Engineer: The target is a SinR family protein from Gammaproteobacteria: MSVYQINYDLRKQRDYSPLIERIQSYGTWCHPLKSAWIIVTDQTAVQVRDNLEAVMDGDDGLLVTRLQGEAAWYGLSNEISQWLKDNLQ

The starting minibinder is: MYTIRKRYYRDGKLKIELELIFRDEKGTFAFILDYEGEPISVGKGPFTLDEAKAKILALIANRNPADLAEAEAAFDEAVAEIEAQRAAQ

Co-folded model of the target and the binder:
Amino acid sequence: MSVYQINYDLRKQRDYSPLIERIQSYGTWCHPLKSAWIIVTDQTAVQVRDNLEAVMDGDDGLLVTRLQGEAAWYGLSNEISQWLKDNLQ
Amino acid sequence: MYTIRKRYYRDGKLKIELELIFRDEKGTFAFILDYEGEPISVGKGPFTLDEAKAKILALIANRNPADLAEAEAAFDEAVAEIEAQRAAQ
């Protein structure tokens, strides 16, 4: 299992529910910031990017980054903080 | 796919923002939940209706049990609106 941070830049006013639904289909997920998610999956970064870009527009931005475990944060909810402690090594 | 957004206020202050997403082909739900403007959404897997409701209510209970009745009402109203939209299709 690998942990990925997903960051996007959605540039048109449209329904992004299909993107959210696909991110939440990865089993374990966390939504710490409006345009950032963290997921745990056995997929590669390329597989995650391909899956998510399929429901995005050609002018959107998408970045999928594998996390190595070290993290620090500020101003996140207790629920998000606990998820990070449990899932980041 | 169906998406309903609900907001609940108490004493003029925004307490709960819920975005509920239903994938009718799979019978599964996804959600985004903010409490007092703060993201609190974490989860595991796509959800059945009962799983989504239980998770959302648990997240609100962890923040403030006084808001549970309204969180449940917001969820149930969102589901009813999704069902109404599906019936109109």

Analyst: All structures and binding outcomes here are computed, not measured.

Engineer: Would you keep a binder variant with isoleucine 32 to phenylalanine, proline 39 to lysine, isoleucine 40 to leucine and asparagine 62 to glutamate?

Analyst: Drop it; predicted binding suffers badly, and no reliable pose emerges. In the parent sequence, strand residue Ile32 rests against target Ile20, His31 and Trp37, where phenylalanine may be too bulky. Glu62 could also repel target Glu79, the asparagine's hydrogen-bond partner.

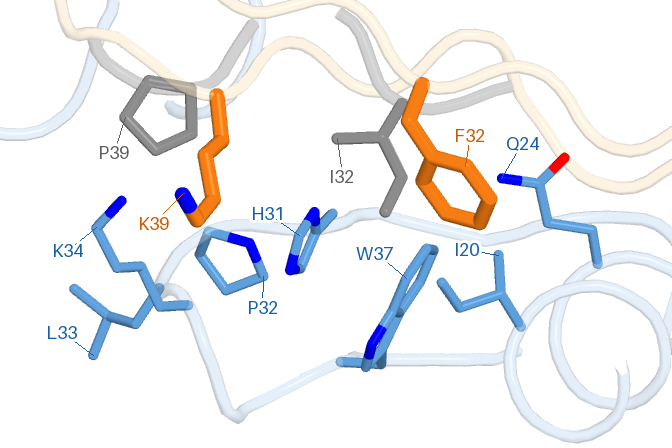
Isoleucine 32 to phenylalanine and proline 39 to lysine, overlaid on the earlier pose near target Ile20, His31 and Trp37, with old side chains gray, new ones orange and target residues blue. Here and below, any dashes link polar atoms that lie close in one sampled model; a bond that most other predictions lack is treated as absent in the text.

Engineer: Is the interaction likely to be reinforced by glycine 45 to threonine?

Analyst: No, it is predicted to weaken. This loop residue keeps its backbone hydrogen bond to target Gly27 and adds contacts with target Gln24 and Ser25, so contacts don't explain the loss. Perhaps the loop needs glycine's flexibility.

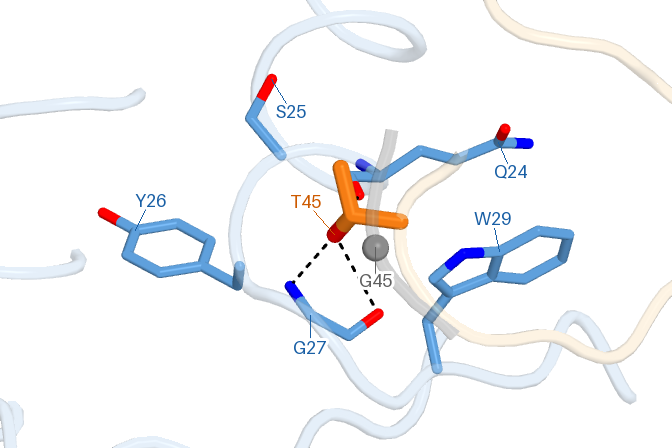
Glycine 45 to threonine beside target Gln24, Ser25 and Gly27.

Engineer: Would isoleucine 21 to glutamine, alanine 30 to serine, glutamate 38 to glutamine and serine 41 to alanine outcompete the parent sequence?

Analyst: No, the variant is predicted to lose heavily, with its placement uncertain. Ile21 and Ala30 sit on neighboring strands, touching target Ile20 and Gln24 respectively. Making them polar may spoil that packing, though neither mutation is isolated.

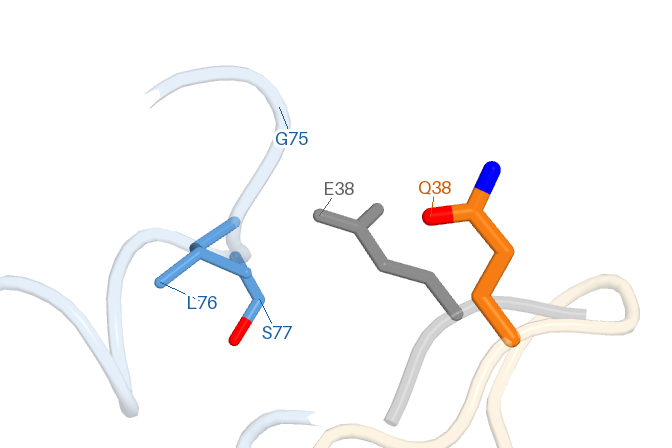
Glutamate 38 to glutamine, overlaid on the earlier pose near target Ser77.

Engineer: Keep or drop glutamate 38 to alanine, valine 42 to threonine, glycine 43 to serine and lysine 44 to arginine?

Analyst: Drop them; modelled binding falls sharply, without a dependable pose. Val42 nestles against target Cys30, Ile80 and Trp83, a nonpolar patch that may disfavor threonine's hydroxyl. Alanine also cannot reproduce Glu38's hydrogen bond to target Ser77.

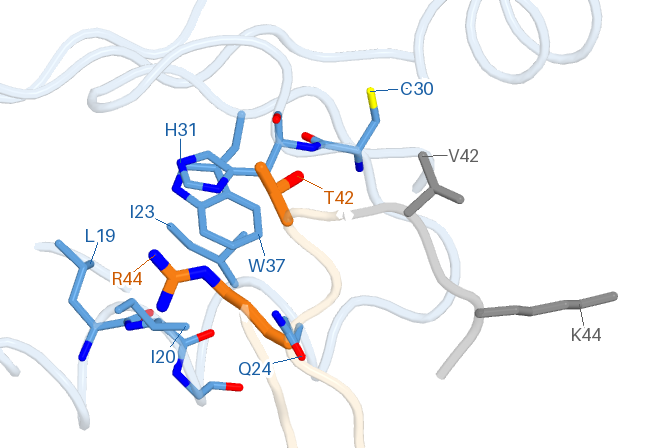
Valine 42 to threonine and lysine 44 to arginine, overlaid on the earlier pose near target Gln24, Cys30 and His31.

Engineer: Does phenylalanine 31 to glutamate reinforce the interaction?

Analyst: No, it is predicted to undermine it severely, leaving no convincing pose. Strand residue Phe31 lies against target Trp29 and hydrogen-bonds through its backbone to target Gln24. A charge there is probably costly to bury.

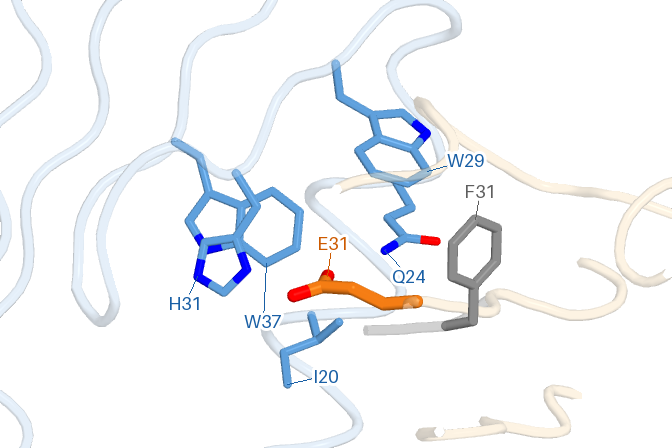
Phenylalanine 31 to glutamate, overlaid on the earlier pose near target Gln24 and Trp29.

Engineer: Would the proline 39 to phenylalanine variant outcompete the parent sequence?

Analyst: Yes, it is predicted to, and it becomes the parent sequence. This loop position keeps its backbone hydrogen bond to target Ser77, while the ring reaches target Pro32, Leu33 and Lys34. That packing may outweigh the hydrogen bond binder Glu38 loses.

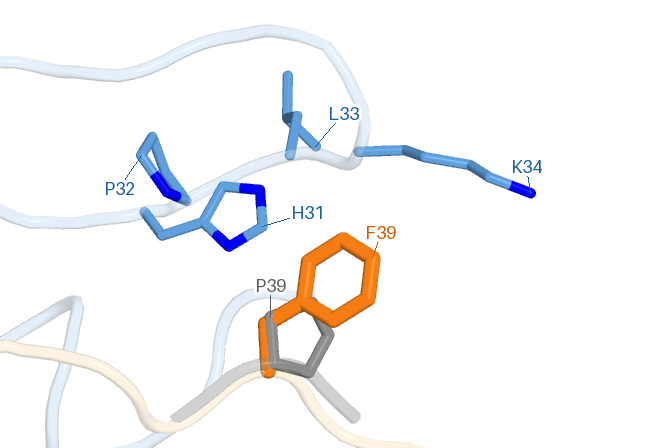
Proline 39 to phenylalanine beside target Pro32, Leu33 and Lys34.

Engineer: Would you keep glutamate 19 to aspartate, arginine 23 to lysine, valine 42 to isoleucine and proline 46 to tryptophan?

Analyst: Drop them; predicted binding is much poorer, and the pose is unresolved. Isoleucine might overfill Val42's niche, or tryptophan might crowd target Ser25, which Pro46 touches. The cause can't be separated out.

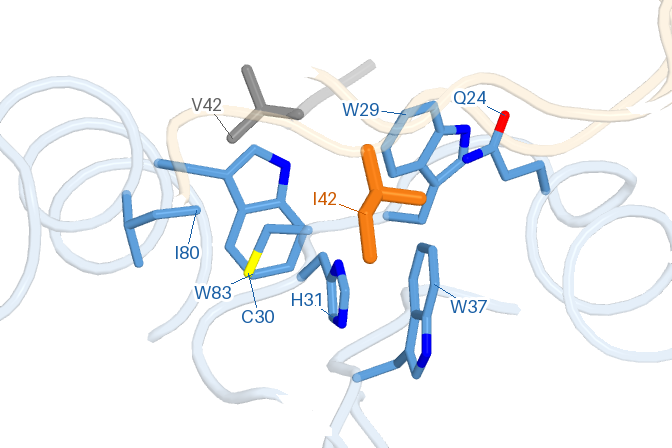
Valine 42 to isoleucine, overlaid on the earlier pose near target Cys30, Ile80 and Trp83.

Engineer: With Phe39 in place, is glycine 45 to threonine likely to strengthen the interaction?

Analyst: No, a large loss is predicted. Threonine retains the backbone bond to target Gly27 and adds hydrogen bonds to target Gln24 and Trp29. Again, extra contacts bring no benefit, possibly because the loop is strained.

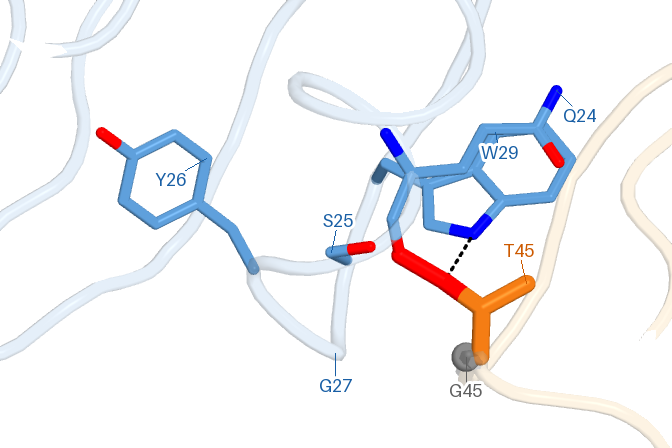
Glycine 45 to threonine beside target Gln24, Gly27 and Trp29.

Engineer: Would arginine 5 to asparagine, lysine 26 to serine, glycine 45 to threonine and phenylalanine 47 to isoleucine beat the parent sequence?

Analyst: No, that variant is predicted to trail far behind, with no trustworthy pose. Arg5 and Lys26 have little target contact to lose. Thr45 is already unfavorable alone, and Ile47 removes a ring that lies against target Trp29.

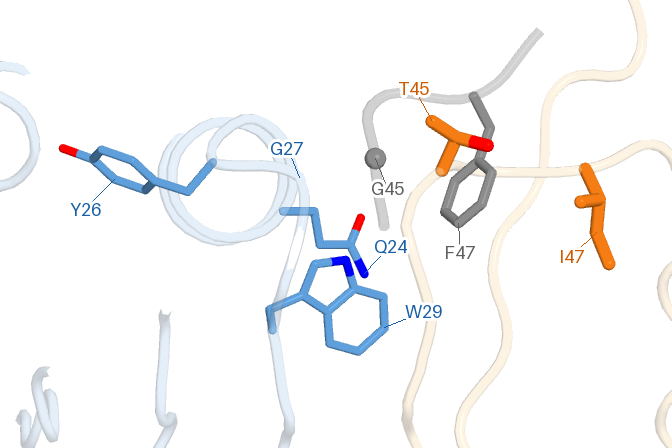
Glycine 45 to threonine and phenylalanine 47 to isoleucine near target Gly27 and Trp29.

Engineer: Keep or drop phenylalanine 31 to leucine?

Analyst: Drop it; predicted binding suffers greatly, and the binder finds no clear placement. Leucine stays hydrophobic but, in this background, may not replace the ring's contact with target Trp29.

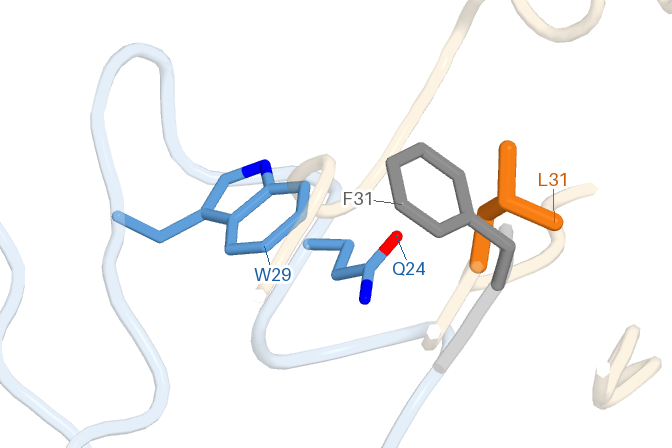
Phenylalanine 31 to leucine, overlaid on the earlier pose near target Gln24 and Trp29.

Engineer: Is the interaction reinforced by arginine 23 to asparagine, phenylalanine 31 to leucine, phenylalanine 39 to proline and proline 46 to leucine?

Analyst: Yes, strongly in the prediction, making this the parent sequence. Loop residue Leu46 extends from target Ser25 to Glu21 and Gln24, and gains a backbone hydrogen bond to Gln24 that proline, lacking an amide hydrogen, could not donate. Asn23 replaces a salt bridge to target Glu21 with a hydrogen bond, while binder Lys26 and Asp34 form salt bridges to target Glu21 and Lys34 respectively.

Pro39 still touches target Pro32 and Leu33. Leu31 gives up target Trp29 but keeps its backbone bond. Since it fares badly alone, its companions apparently compensate, though none can take sole credit.

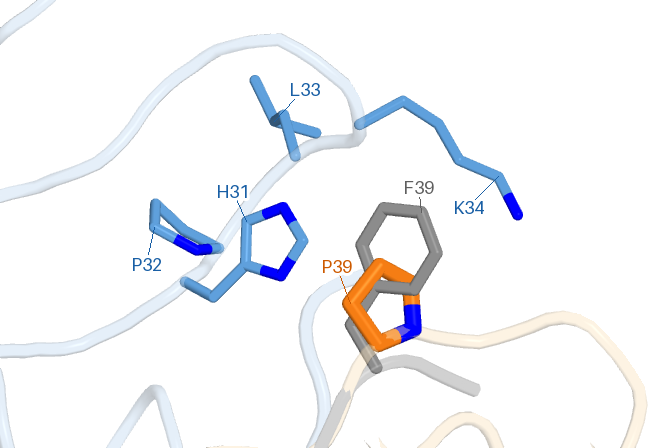
Phenylalanine 39 to proline beside target Pro32, Leu33 and Lys34.

Engineer: Would aspartate 34 to glutamine, glutamate 38 to phenylalanine, glycine 43 to phenylalanine and leucine 46 to tyrosine outcompete that?

Analyst: No, a heavy loss is expected, with no credible pose. The mutations remove the charge pairing with target Lys34 and the side chain bonding to target Ser77. Gly43 pairs backbone to backbone with target Trp29, where a ring may not fit.

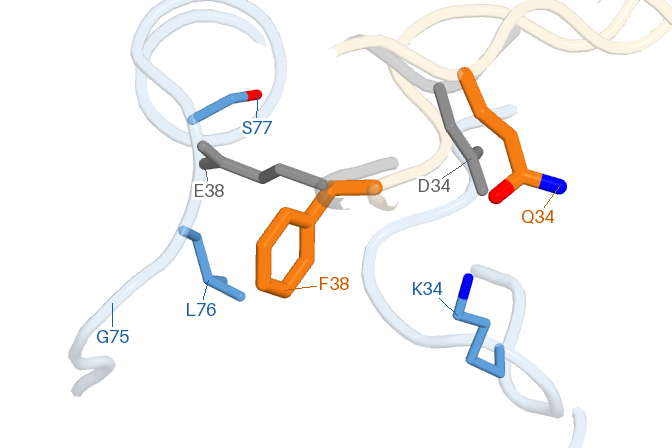
Glutamate 38 to phenylalanine and aspartate 34 to glutamine, overlaid on the earlier pose near target Lys34 and Ser77.

Engineer: Would you keep alanine 30 to proline?

Analyst: Drop it; computed binding falls steeply, and the pose becomes uncertain. Ala30 touches target Gln24 from within a strand. Proline probably distorts that strand, just beside Leu31's backbone bond to the same residue.

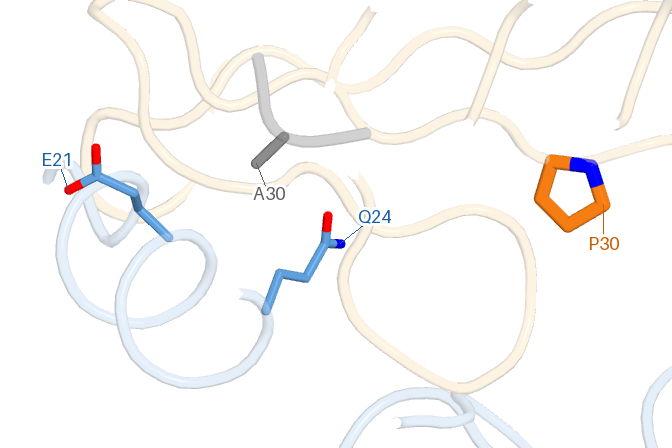
Alanine 30 to proline, overlaid on the earlier pose near target Glu21 and Gln24.

Engineer: Do leucine 31 to serine, proline 39 to tyrosine, valine 42 to aspartate and arginine 63 to histidine reinforce the interaction?

Analyst: No, they are predicted to weaken it greatly, leaving no settled pose. Asp42 is a natural suspect, putting charge where valine meets target Cys30, Ile80 and Trp83, but the other mutations may contribute.

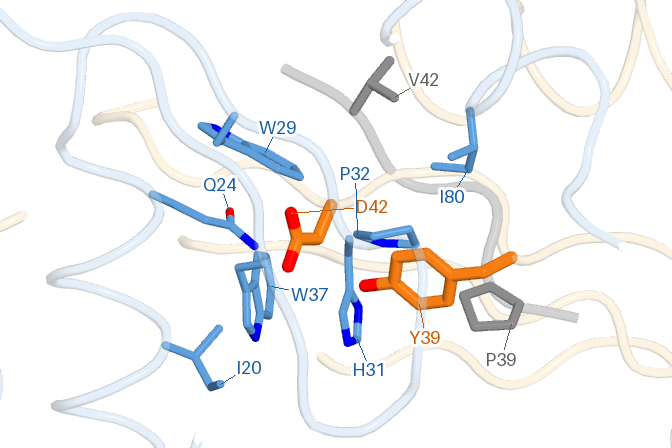
Proline 39 to tyrosine and valine 42 to aspartate, overlaid on the earlier pose near target His31, Pro32 and Ile80.

Engineer: Would aspartate 34 to glutamate, serine 41 to glycine, arginine 63 to glutamine and alanine 74 to leucine outcompete the parent sequence?

Analyst: Yes, the variant is predicted to win, and it carries forward. Gly41 keeps its backbone pairing with target His31 but stops touching Trp29. Glu34 and helix residue Gln63 lose salt bridges to target Lys34 and Glu79, and Leu74 makes no lasting target contact. Binder Glu38 leaves target Ser77, while Pro39 shifts toward target His31 and Lys34, and Asn62 hydrogen-bonds to target Glu79. These exchanges don't clearly explain the gain.

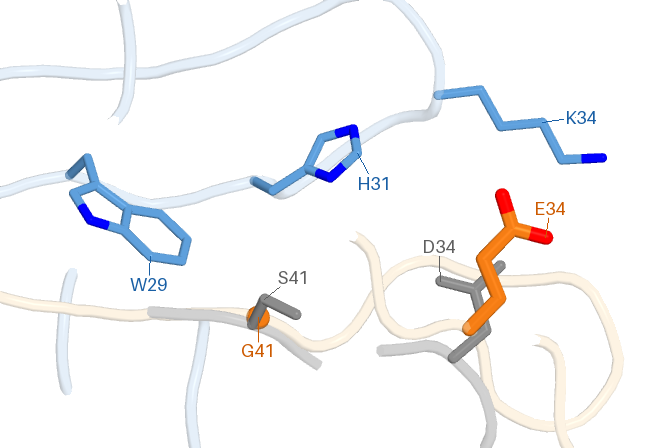
Serine 41 to glycine and aspartate 34 to glutamate beside target Trp29, His31 and Lys34.

Engineer: Keep or drop threonine 28 to aspartate, leucine 31 to phenylalanine, proline 39 to glutamine and glycine 45 to arginine?

Analyst: Drop them; predicted binding is far weaker, and the binder shifts to another surface. Position 31 loses its bond to target Gln24, and Gln39 merely grazes target Gln47. Arg45 trades backbone bonds with target Tyr26 and Trp29 for a salt bridge to target Glu53.

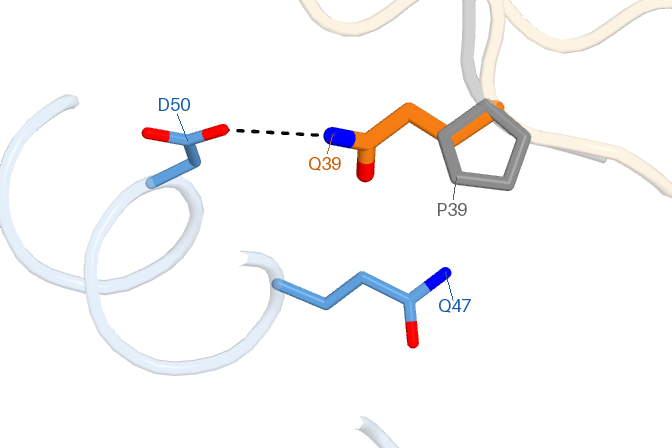
Proline 39 to glutamine, with the old binder overlaid on the new pose near target Gln47 and Asp50.

Engineer: Which design is best overall?

Analyst: The one carrying Asn23, Leu31, Glu34, Gly41, Leu46, Gln63 and Leu74. It has a confident modelled interface and far better predicted binding than the start: MYTIRKRYYRDGKLKIELELIFNDEKGTFALILEYEGEPIGVGKGLFTLDEAKAKILALIANQNPADLAEAEALFDEAVAEIEAQRAAQ

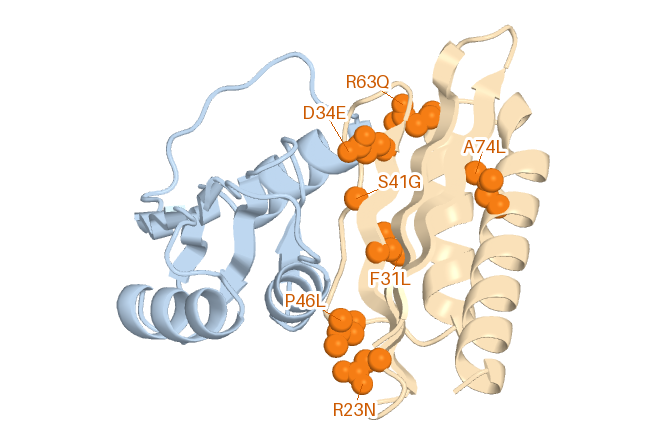
The final complex, with the target pale blue, the binder pale orange and side chains differing from the start as orange spheres.

Engineer: What does this target want from a binder?

Analyst: The predictions favor backbone pairing along target Tyr26 to His31, supplied by binder glycines 41, 43 and 45. Around it, they favor hydrophobic side chains: Ile21 and Ile32 against target Ile20, Val42 against target Cys30, Ile80 and Trp83, Phe47 against target Trp29, and Leu46 along the target's Glu21 to Ser25 helix. Hydrogen-bond donors suit the target's acids, with Asn23 and Lys26 at Glu21 and Asn62 at Glu79, although salt bridges can be given up.

They disfavor threonine at binder position 45, proline at 30 and glutamate at 31, where even leucine depends on accompanying mutations. Replacing Val42 or Gly43 also looks risky, though that evidence comes only from combined mutations.